Side-chain substitutions in a minibinder against a SnoaL-like domain protein

The starting design is an 81-residue helical minibinder that rests mainly on its second and third helices against a SnoaL-like domain protein from Microbulbifer.

Target: MNKLCTFTLFLILGISVSAGAKTTSSINLESLVKAVNEAQNKAILATASINDLDKLFDMYTDNFVYVHEVYGGTYTRKELYGNAAKYITTKHYKLTEGRYKVLRILPGFGAAAVERLEVASGNIHLSVFEFEGNKVSKIIEYWE

Starting design: SEAGYSPSERRILRQFRRLARRARREGLSPREFRRLLPRTARRLLEAAEDSEPEDPAAYSPQGLAVLIDEAIDAFRRGLPD

Here is the predicted structure of the unmutated complex.
């Protein structure tokens, strides 16, 4: 009976299969997270402009939601934009370097956990980004 | 010092300045002082939730980040040279 030969061949094929598909999906989400982080940093510098804010919000879906349970819970795209626009136009931002340095990205299906250094404090901030296509549909903050 | 801030923002900054004076008396570094601000900000948000403040943006993540940065700058300006 040739069942032993079939079993051996199946084991060899099973070992080689898995790596390539996850890498392609993970690379796309990592690049998108890094681009969003750069746009977020630029939009809160002392030199930030409404154009910088518009470029950031173009990376968000129309139904984008921002969640920070420690600070006010849930914000709509319109609320978050309006708050940020207020502080840009009143020239209240003071940073001369980016607020966040990305330390680690753990991509999943349609989402990524993002670990960032807040440069001024030295604190590590955890966020979760959710995606619809190549745009961010939700950010959930897990830090104080 | 209070110029260009809303009444809600001024209320938050007054509480941060009170904390800054205490932190300076205790000899805290700017980093140690910064770590106290989020808890104070959370308490102020919780106290304001039922009052419908005239400037709700002040209690948002963006507003609090601005006010925390202002408080840190003021704390540093109050340190001896």
């Amino acid at each position: 009976m040739n069942k032993l030969c079939t079993f051996t061949l199946f084991l060899i094929l099973g070992i080689s299969v898995s790596a390539g598909a996850k890498t392609t999906s993970s690379i796309n989400l990592e690049s998108l997270v890094k681009a969003v982080n750069e746009a977020q940093n630029k939009a809160i510098l002392a030199t930030a402009s409404i154009n910088d804010l518009d470029k950031l919000f173009d990376m968000y879906t129309d139904n984008f939601v921002y969640v920070h349970e420690v600070y006010g819970g849930t914000y709509t795209r319109k609320e978050l934009y309006g708050n940020a626009a207020k502080y840009i136009t009143t020239k209240h931002y003071k940073l001369t370097e980016g607020r966040y340095k990305v330390l680690r990205i753990l991509p999943g299906f349609g989402a990524a956990a993002v670990e960032r250094l807040e440069v001024a404090s030295g604190n590590i901030h955890l966020s979760v980004f959710e995606f619809e296509g190549n745009k961010v549909s939700k950010i959930i903050e897990y830090w104080e | 010092s209070e110029a260009g801030y809303s009444p809600s923002e001024r209320r938050i900054l007054r509480q941060f300045r009170r904390l800054a004076r205490r932190a300076r008396r205790e000899g805290l570094s700017p980093r140690e002082f910064r770590r106290l601000l989020p808890r104070t900000a959370r308490r102020l948000l919780e106290a304001a939730e039922d009052s419908e403040p005239e400037d709700p943006a002040a209690y948002s993540p963006q507003g609090l980040a601005v006010l925390i940065d202002e408080a840190i700058d003021a704390f540093r300006r109050g340190l001896p040279d």

Binder Pro61 lies among target Tyr66, His68, Tyr71 and Tyr75, binder Gln62 against target Leu80 and Asn83, and binder Val66 against target Tyr87, His92 and Tyr93. All structures and effects described here are model predictions, untested by experiment. Each mutant is compared with the reference, the best binder design so far.

With glutamine in place of Pro38 and valine in place of Glu70, the binder is predicted to bind far worse. Pro38 in helix 2 rests on target Glu144, and Glu70 in helix 3 grazes target Lys94. The mutant has no reliable placement, and these modest contacts do not explain why.

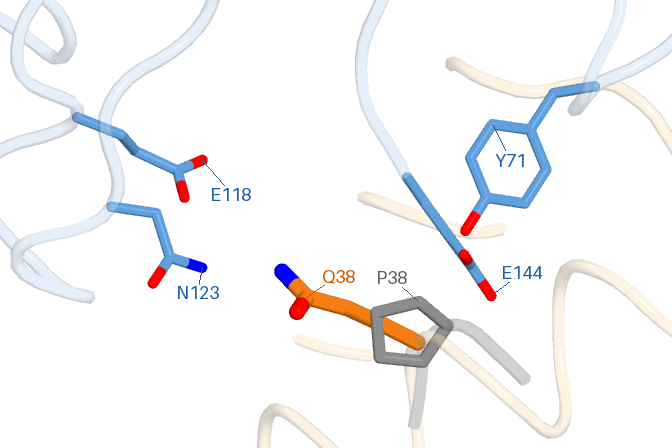
Gln38, overlaid on the reference pose, near target Tyr71, Glu118 and Glu144, with the old side chain gray, the new one orange and target residues blue. These views use one predicted model apiece and draw its polar contacts as dashes; the text follows the consensus of the predictions, so the two can differ.

Aspartate in place of Glu9, with glutamate in place of Gly63, is expected to reduce affinity sharply. Glu9 in helix 1 forms a salt bridge with target Lys86 and a hydrogen bond with target Tyr87, which Gly63 also brushes. No dependable pose emerges; aspartate may fall short, or glutamate may crowd the tyrosine.

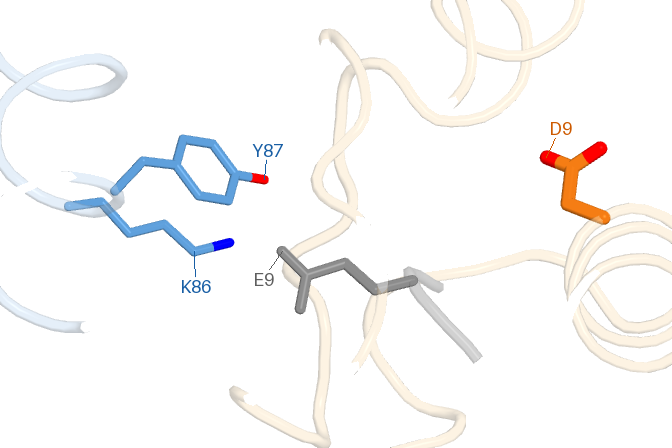
Aspartate in place of Glu9, overlaid on the reference pose, with target Lys86 and Tyr87.

Methionine in place of Leu64 and asparagine in place of Ala65, both in helix 3, improve predicted binding. Methionine keeps leucine's contact with target Tyr71, while asparagine just reaches target Arg99 and Glu118, where alanine had no steady partner. A polar amide plausibly suits that charged patch. This mutant becomes the reference.

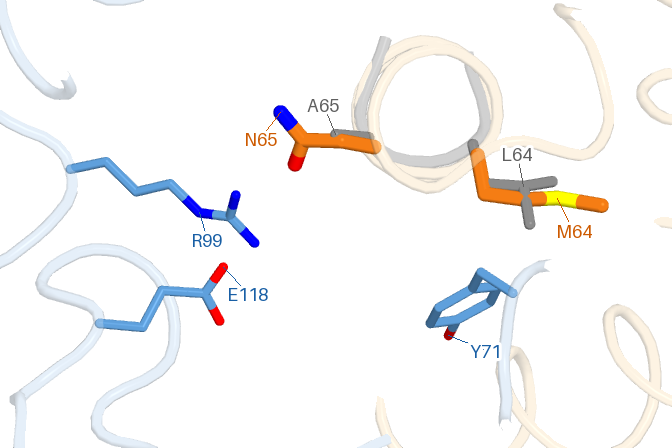
Met64 and Asn65 with target Tyr71, Arg99 and Glu118.

Glutamate in place of Gln15 and glutamine in place of Ala57 are expected to give a weaker binder. Position 15 stays clear of the target. In its loop, Ala57 rests on target Asn83, whereas glutamine hydrogen-bonds to target Asn83 and Lys86. Elsewhere, binder Glu70 loses a salt bridge to target Lys94 and binder Leu45 leaves target Gly72, so the local gain may come at a wider cost.

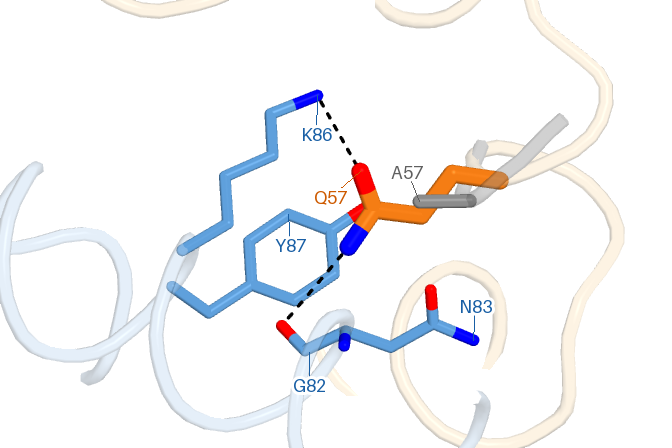
Glutamine in place of Ala57, with target Asn83, Lys86 and Tyr87.

Glutamine in place of Pro38 and valine in place of Glu70, now alongside Met64 and Asn65, are expected to enhance affinity. Gln38 hydrogen-bonds to target Glu118 and, through its backbone, to target Tyr71, bonds for which proline has no donor. Binder Val70 trades the salt bridge with target Lys94 for packing against it. The pair is carried forward, and its earlier result suggests that its effect depends on the surrounding sequence.

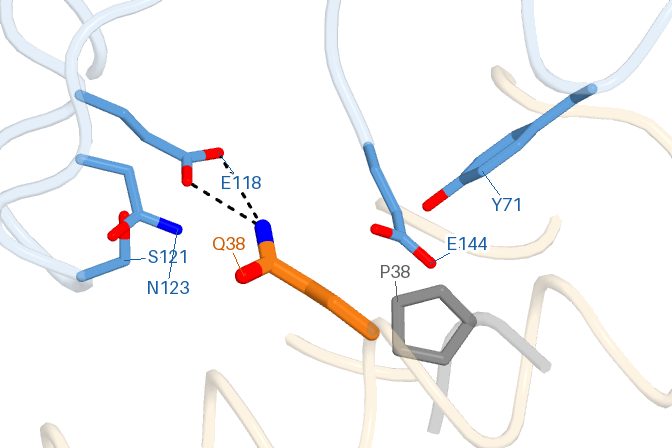
Glutamine in place of Pro38, with target Tyr71, Glu118 and Glu144.

Predicted binding is greatly reduced by leucine in place of Arg34 and aspartate in place of Asn65. Arg34 in helix 2, although close to the like charge of target Arg99, pairs with target Glu118 and lies on target Ala120 and Ser121. Asn65 hydrogen-bonds to target Arg99. No firm pose is found, perhaps because removing a positive charge and adding a negative one both disfavor the approach to target Glu118.

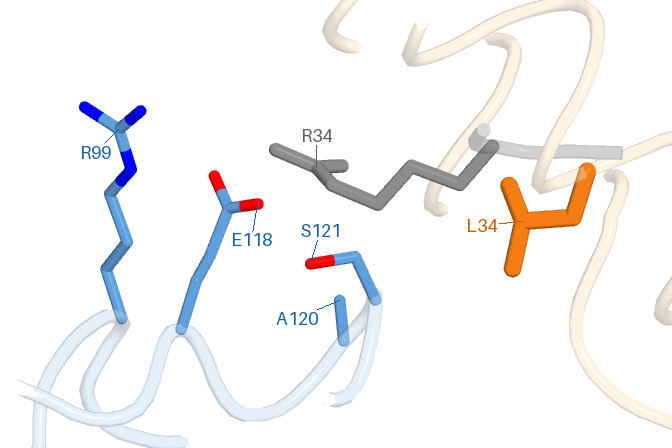
Leucine in place of Arg34, overlaid on the reference pose, with target Arg99, Glu118, Ala120 and Ser121.

A mutant with lysine in place of Ser60 and tryptophan in place of Val70 is predicted to bind much worse. Ser60, just before helix 3, sits against target Tyr75, and binder Val70 against target Lys94. The complex is no longer well defined, and either larger side chain could be too bulky.

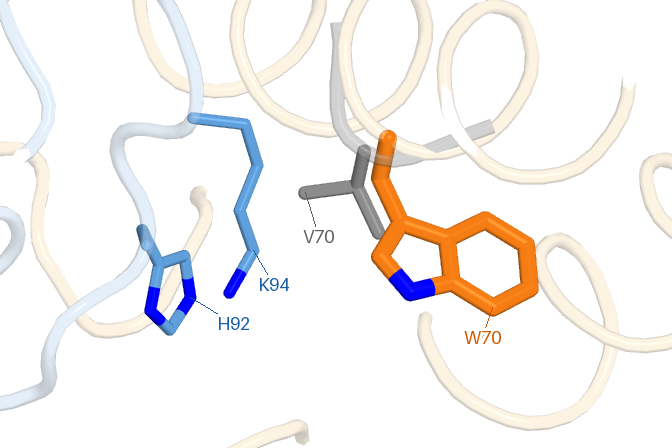
Tryptophan in place of binder Val70, overlaid on the reference pose, with target His92 and Lys94.

Leucine in place of Tyr5, with alanine in place of Leu45, is expected to make a stronger binder. Both smaller residues keep their partners: Leu5 in the N-terminal loop meets target His92, and Ala45 in helix 2 meets target Tyr71. Binder Glu9 regains its bonds to target Lys86 and Tyr87, lost when Gln38 and Val70 arrived, and the backbone of binder Ser1 bonds to target His92. Less bulk may allow closer seating. Both substitutions are kept.

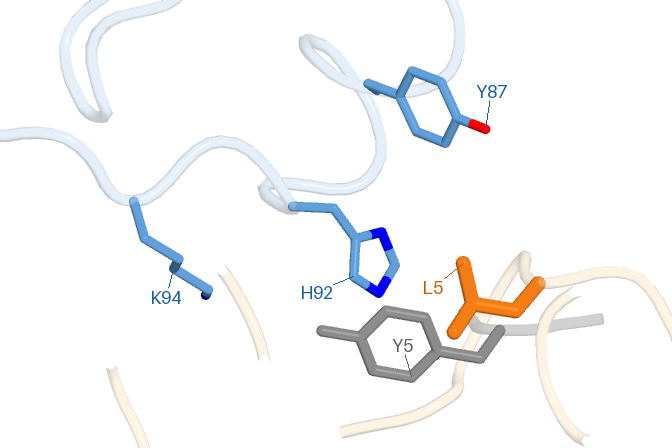
Leucine in place of Tyr5, with target Tyr87, His92 and Lys94.

Asparagine in place of Ala3 and tyrosine in place of Asp69 lower predicted affinity steeply. Ala3 only skims target Thr90 and His92, while Asp69 in helix 3 lies against target Leu95. The mutant cannot be placed with confidence; the aromatic ring may not fit there.

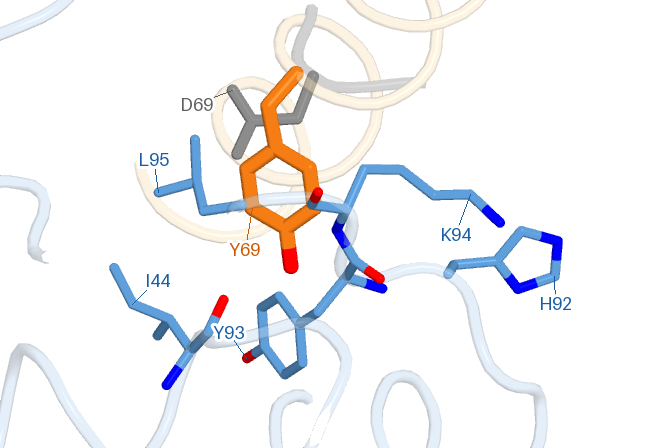
Tyrosine in place of Asp69, overlaid on the reference pose, with target His92, Tyr93, Lys94 and Leu95.

With lysine in place of Arg42 and tyrosine in place of Glu46, both in helix 2, predicted binding is essentially unchanged. Lysine preserves arginine's salt bridge to target Glu144 and its packing on target Val70 and Tyr71. Tyr46 bonds to the backbone of target Val70, which glutamate only grazed, and leans on target Tyr71. Binder Arg35 loses its bond to target Asn123, possibly offsetting this. The reference stands.

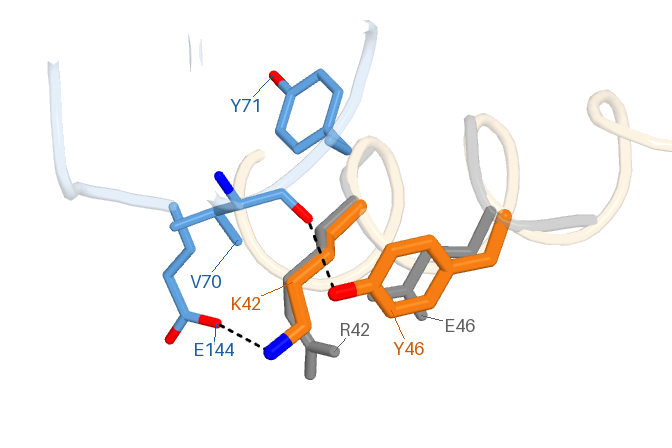
Lys42 and Tyr46 with target Val70, Tyr71 and Glu144.

The binder with leucine in place of Ala45 and alanine in place of Glu46 is predicted to bind worse. The restored leucine still meets target Tyr71, but Ala46 has no steady partner. Binder Arg35 leaves target Ser121 and Asn123, and binder Arg42 leaves target Val70, consistent with a bulkier position 45 nudging helix 2 away.

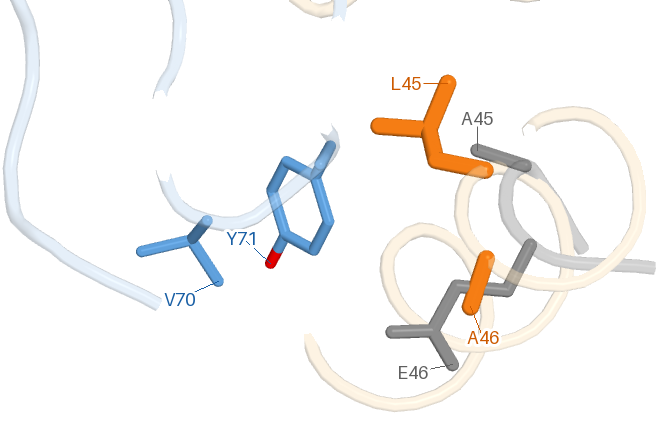
Leu45 and Ala46 with target Val70 and Tyr71.

Isoleucine in place of both Arg34 and Val66 is expected to give a far weaker binder, and its position on the target is uncertain. Arg34 covers target Ala120 and Ser121, and Val66 nestles among target Tyr87, His92 and Tyr93. Both mutants lacking Arg34 fare badly, although here extra bulk at position 66 could equally be responsible.

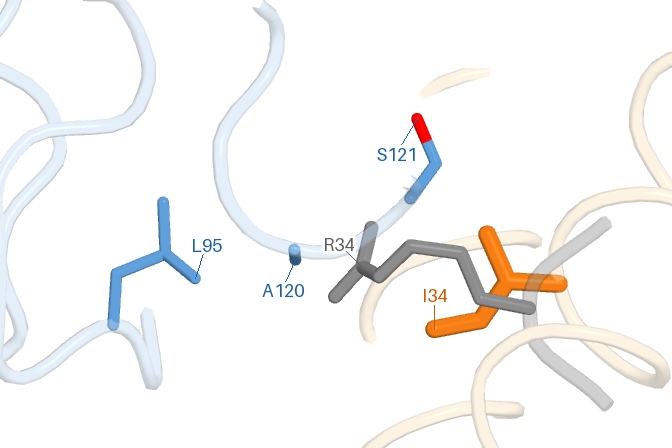
Isoleucine in place of Arg34, overlaid on the reference pose, with target Leu95, Ala120 and Ser121.

Valine in place of Ala3 and glutamine in place of Arg39 leave predicted binding about the same, and neither is kept. Before and after, position 3 only skims target Thr90 and His92, and position 39 target Glu144. Such peripheral sites appear to have little influence.

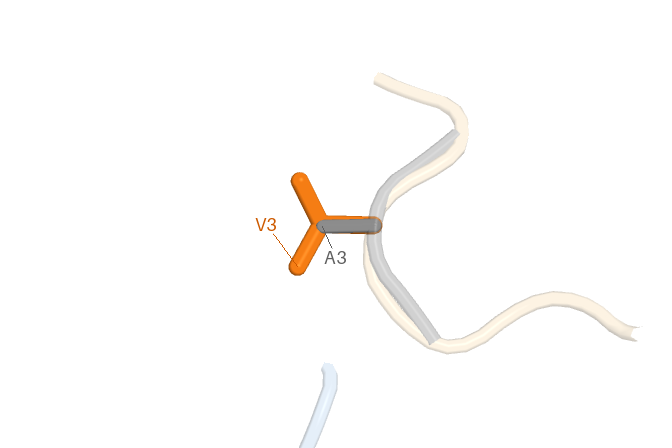
Valine in place of Ala3, with no target residue near enough to be drawn.

Tyrosine in place of Leu5 and glutamate in place of Val70, both starting residues, are expected to reduce affinity substantially. Tyr5 still meets target His92, and Glu70 restores the salt bridge to target Lys94. However, valine's packing on target His92 disappears, as do the bond from binder Ser1 to that histidine and the packing of binder Glu9 on target Tyr87. Compact nonpolar contact seems to matter more here than the charge pair.

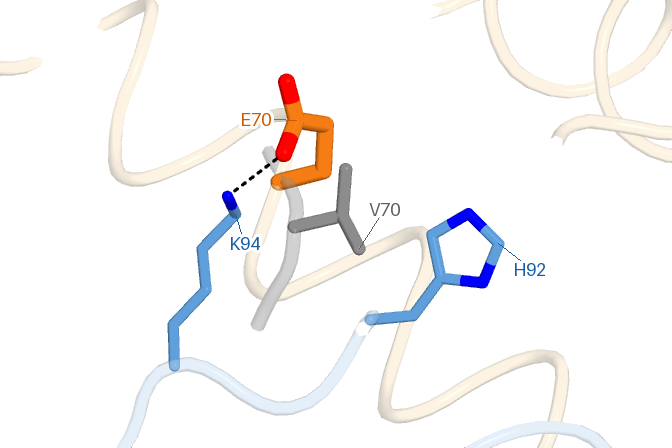
Glutamate in place of binder Val70, with target His92 and Lys94.

Isoleucine in place of Tyr59, with serine in place of Asp69, is predicted to bind far worse, leaving no trustworthy pose. Tyr59, in the loop before helix 3, scarcely reaches target Tyr71, and Asp69 rests on target Leu95. Both a larger and a smaller replacement for Asp69 now accompany large losses, so its shape or charge may matter, but neither is tested alone.

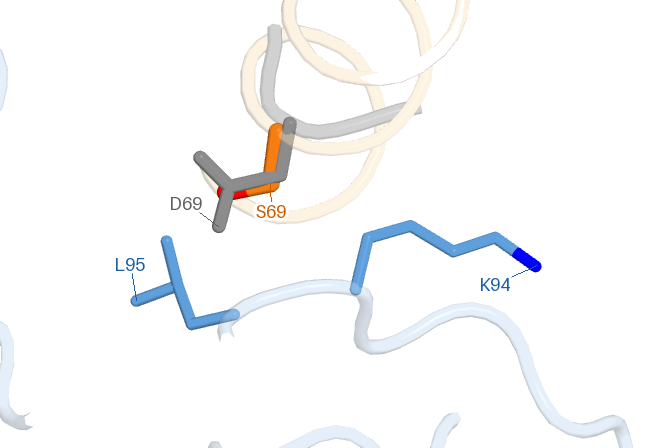
Serine in place of Asp69, overlaid on the reference pose, with target Lys94 and Leu95.

Predicted binding falls sharply with phenylalanine in place of Glu9 and tryptophan in place of Arg31. Glu9 bonds to target Lys86 and Tyr87, and Arg31 in helix 2 to the backbone of target Val119 and Ala120. The mutant finds no settled position, plausibly because the aromatic rings cannot reproduce these polar interactions.

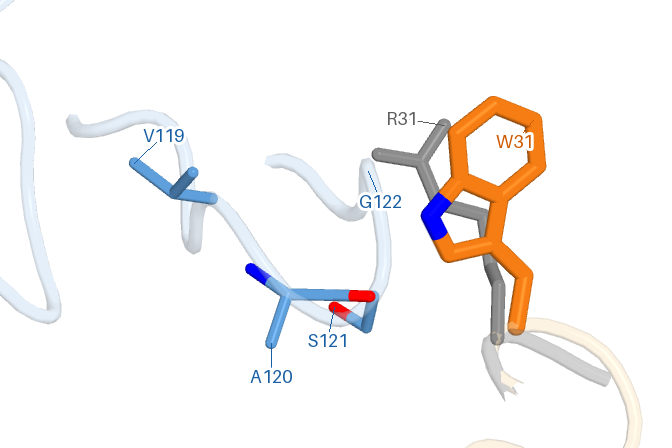
Tryptophan in place of Arg31, overlaid on the reference pose, with target Val119, Ala120 and Ser121.

The best design carries Leu5, Gln38, Ala45, Met64, Asn65 and Val70. It is predicted to bind far better than the starting design, with a confidently modelled interface.

Final design: SEAGLSPSERRILRQFRRLARRARREGLSPREFRRLLQRTARRLAEAAEDSEPEDPAAYSPQGMNVLIDVAIDAFRRGLPD

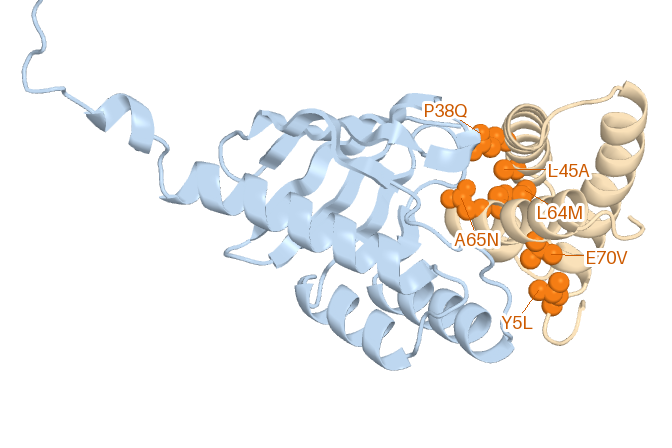
The final complex, with the target pale blue, the binder pale orange and side chains that differ from the start as orange spheres.

The predictions favor compact side chains against this target's aromatic surface: binder Pro61 among target His68, Tyr71 and Tyr75, binder Val66 among target Tyr87, His92 and Tyr93, binder Ala45 on target Tyr71, and binder Leu5 and Val70 around target His92. Polar groups complete the interface. Binder Glu9 engages target Lys86 and Tyr87, binder Gln62 target Leu80 and Asn83, and binder Gln38, in a background with Met64 and Asn65, target Glu118. Binder arginines 31, 34 and 35 line target residues 119 to 123, and arginine or lysine at binder position 42 pairs with target Glu144.

Because every substitution comes in a pair, individual contributions remain inferences. With that limit, the predictions argue against replacing binder Glu9, Arg31, Arg34 or Asp69, against a bulky or acidic residue at binder position 70, and against adding peripheral hydrogen bonds at the expense of existing contacts.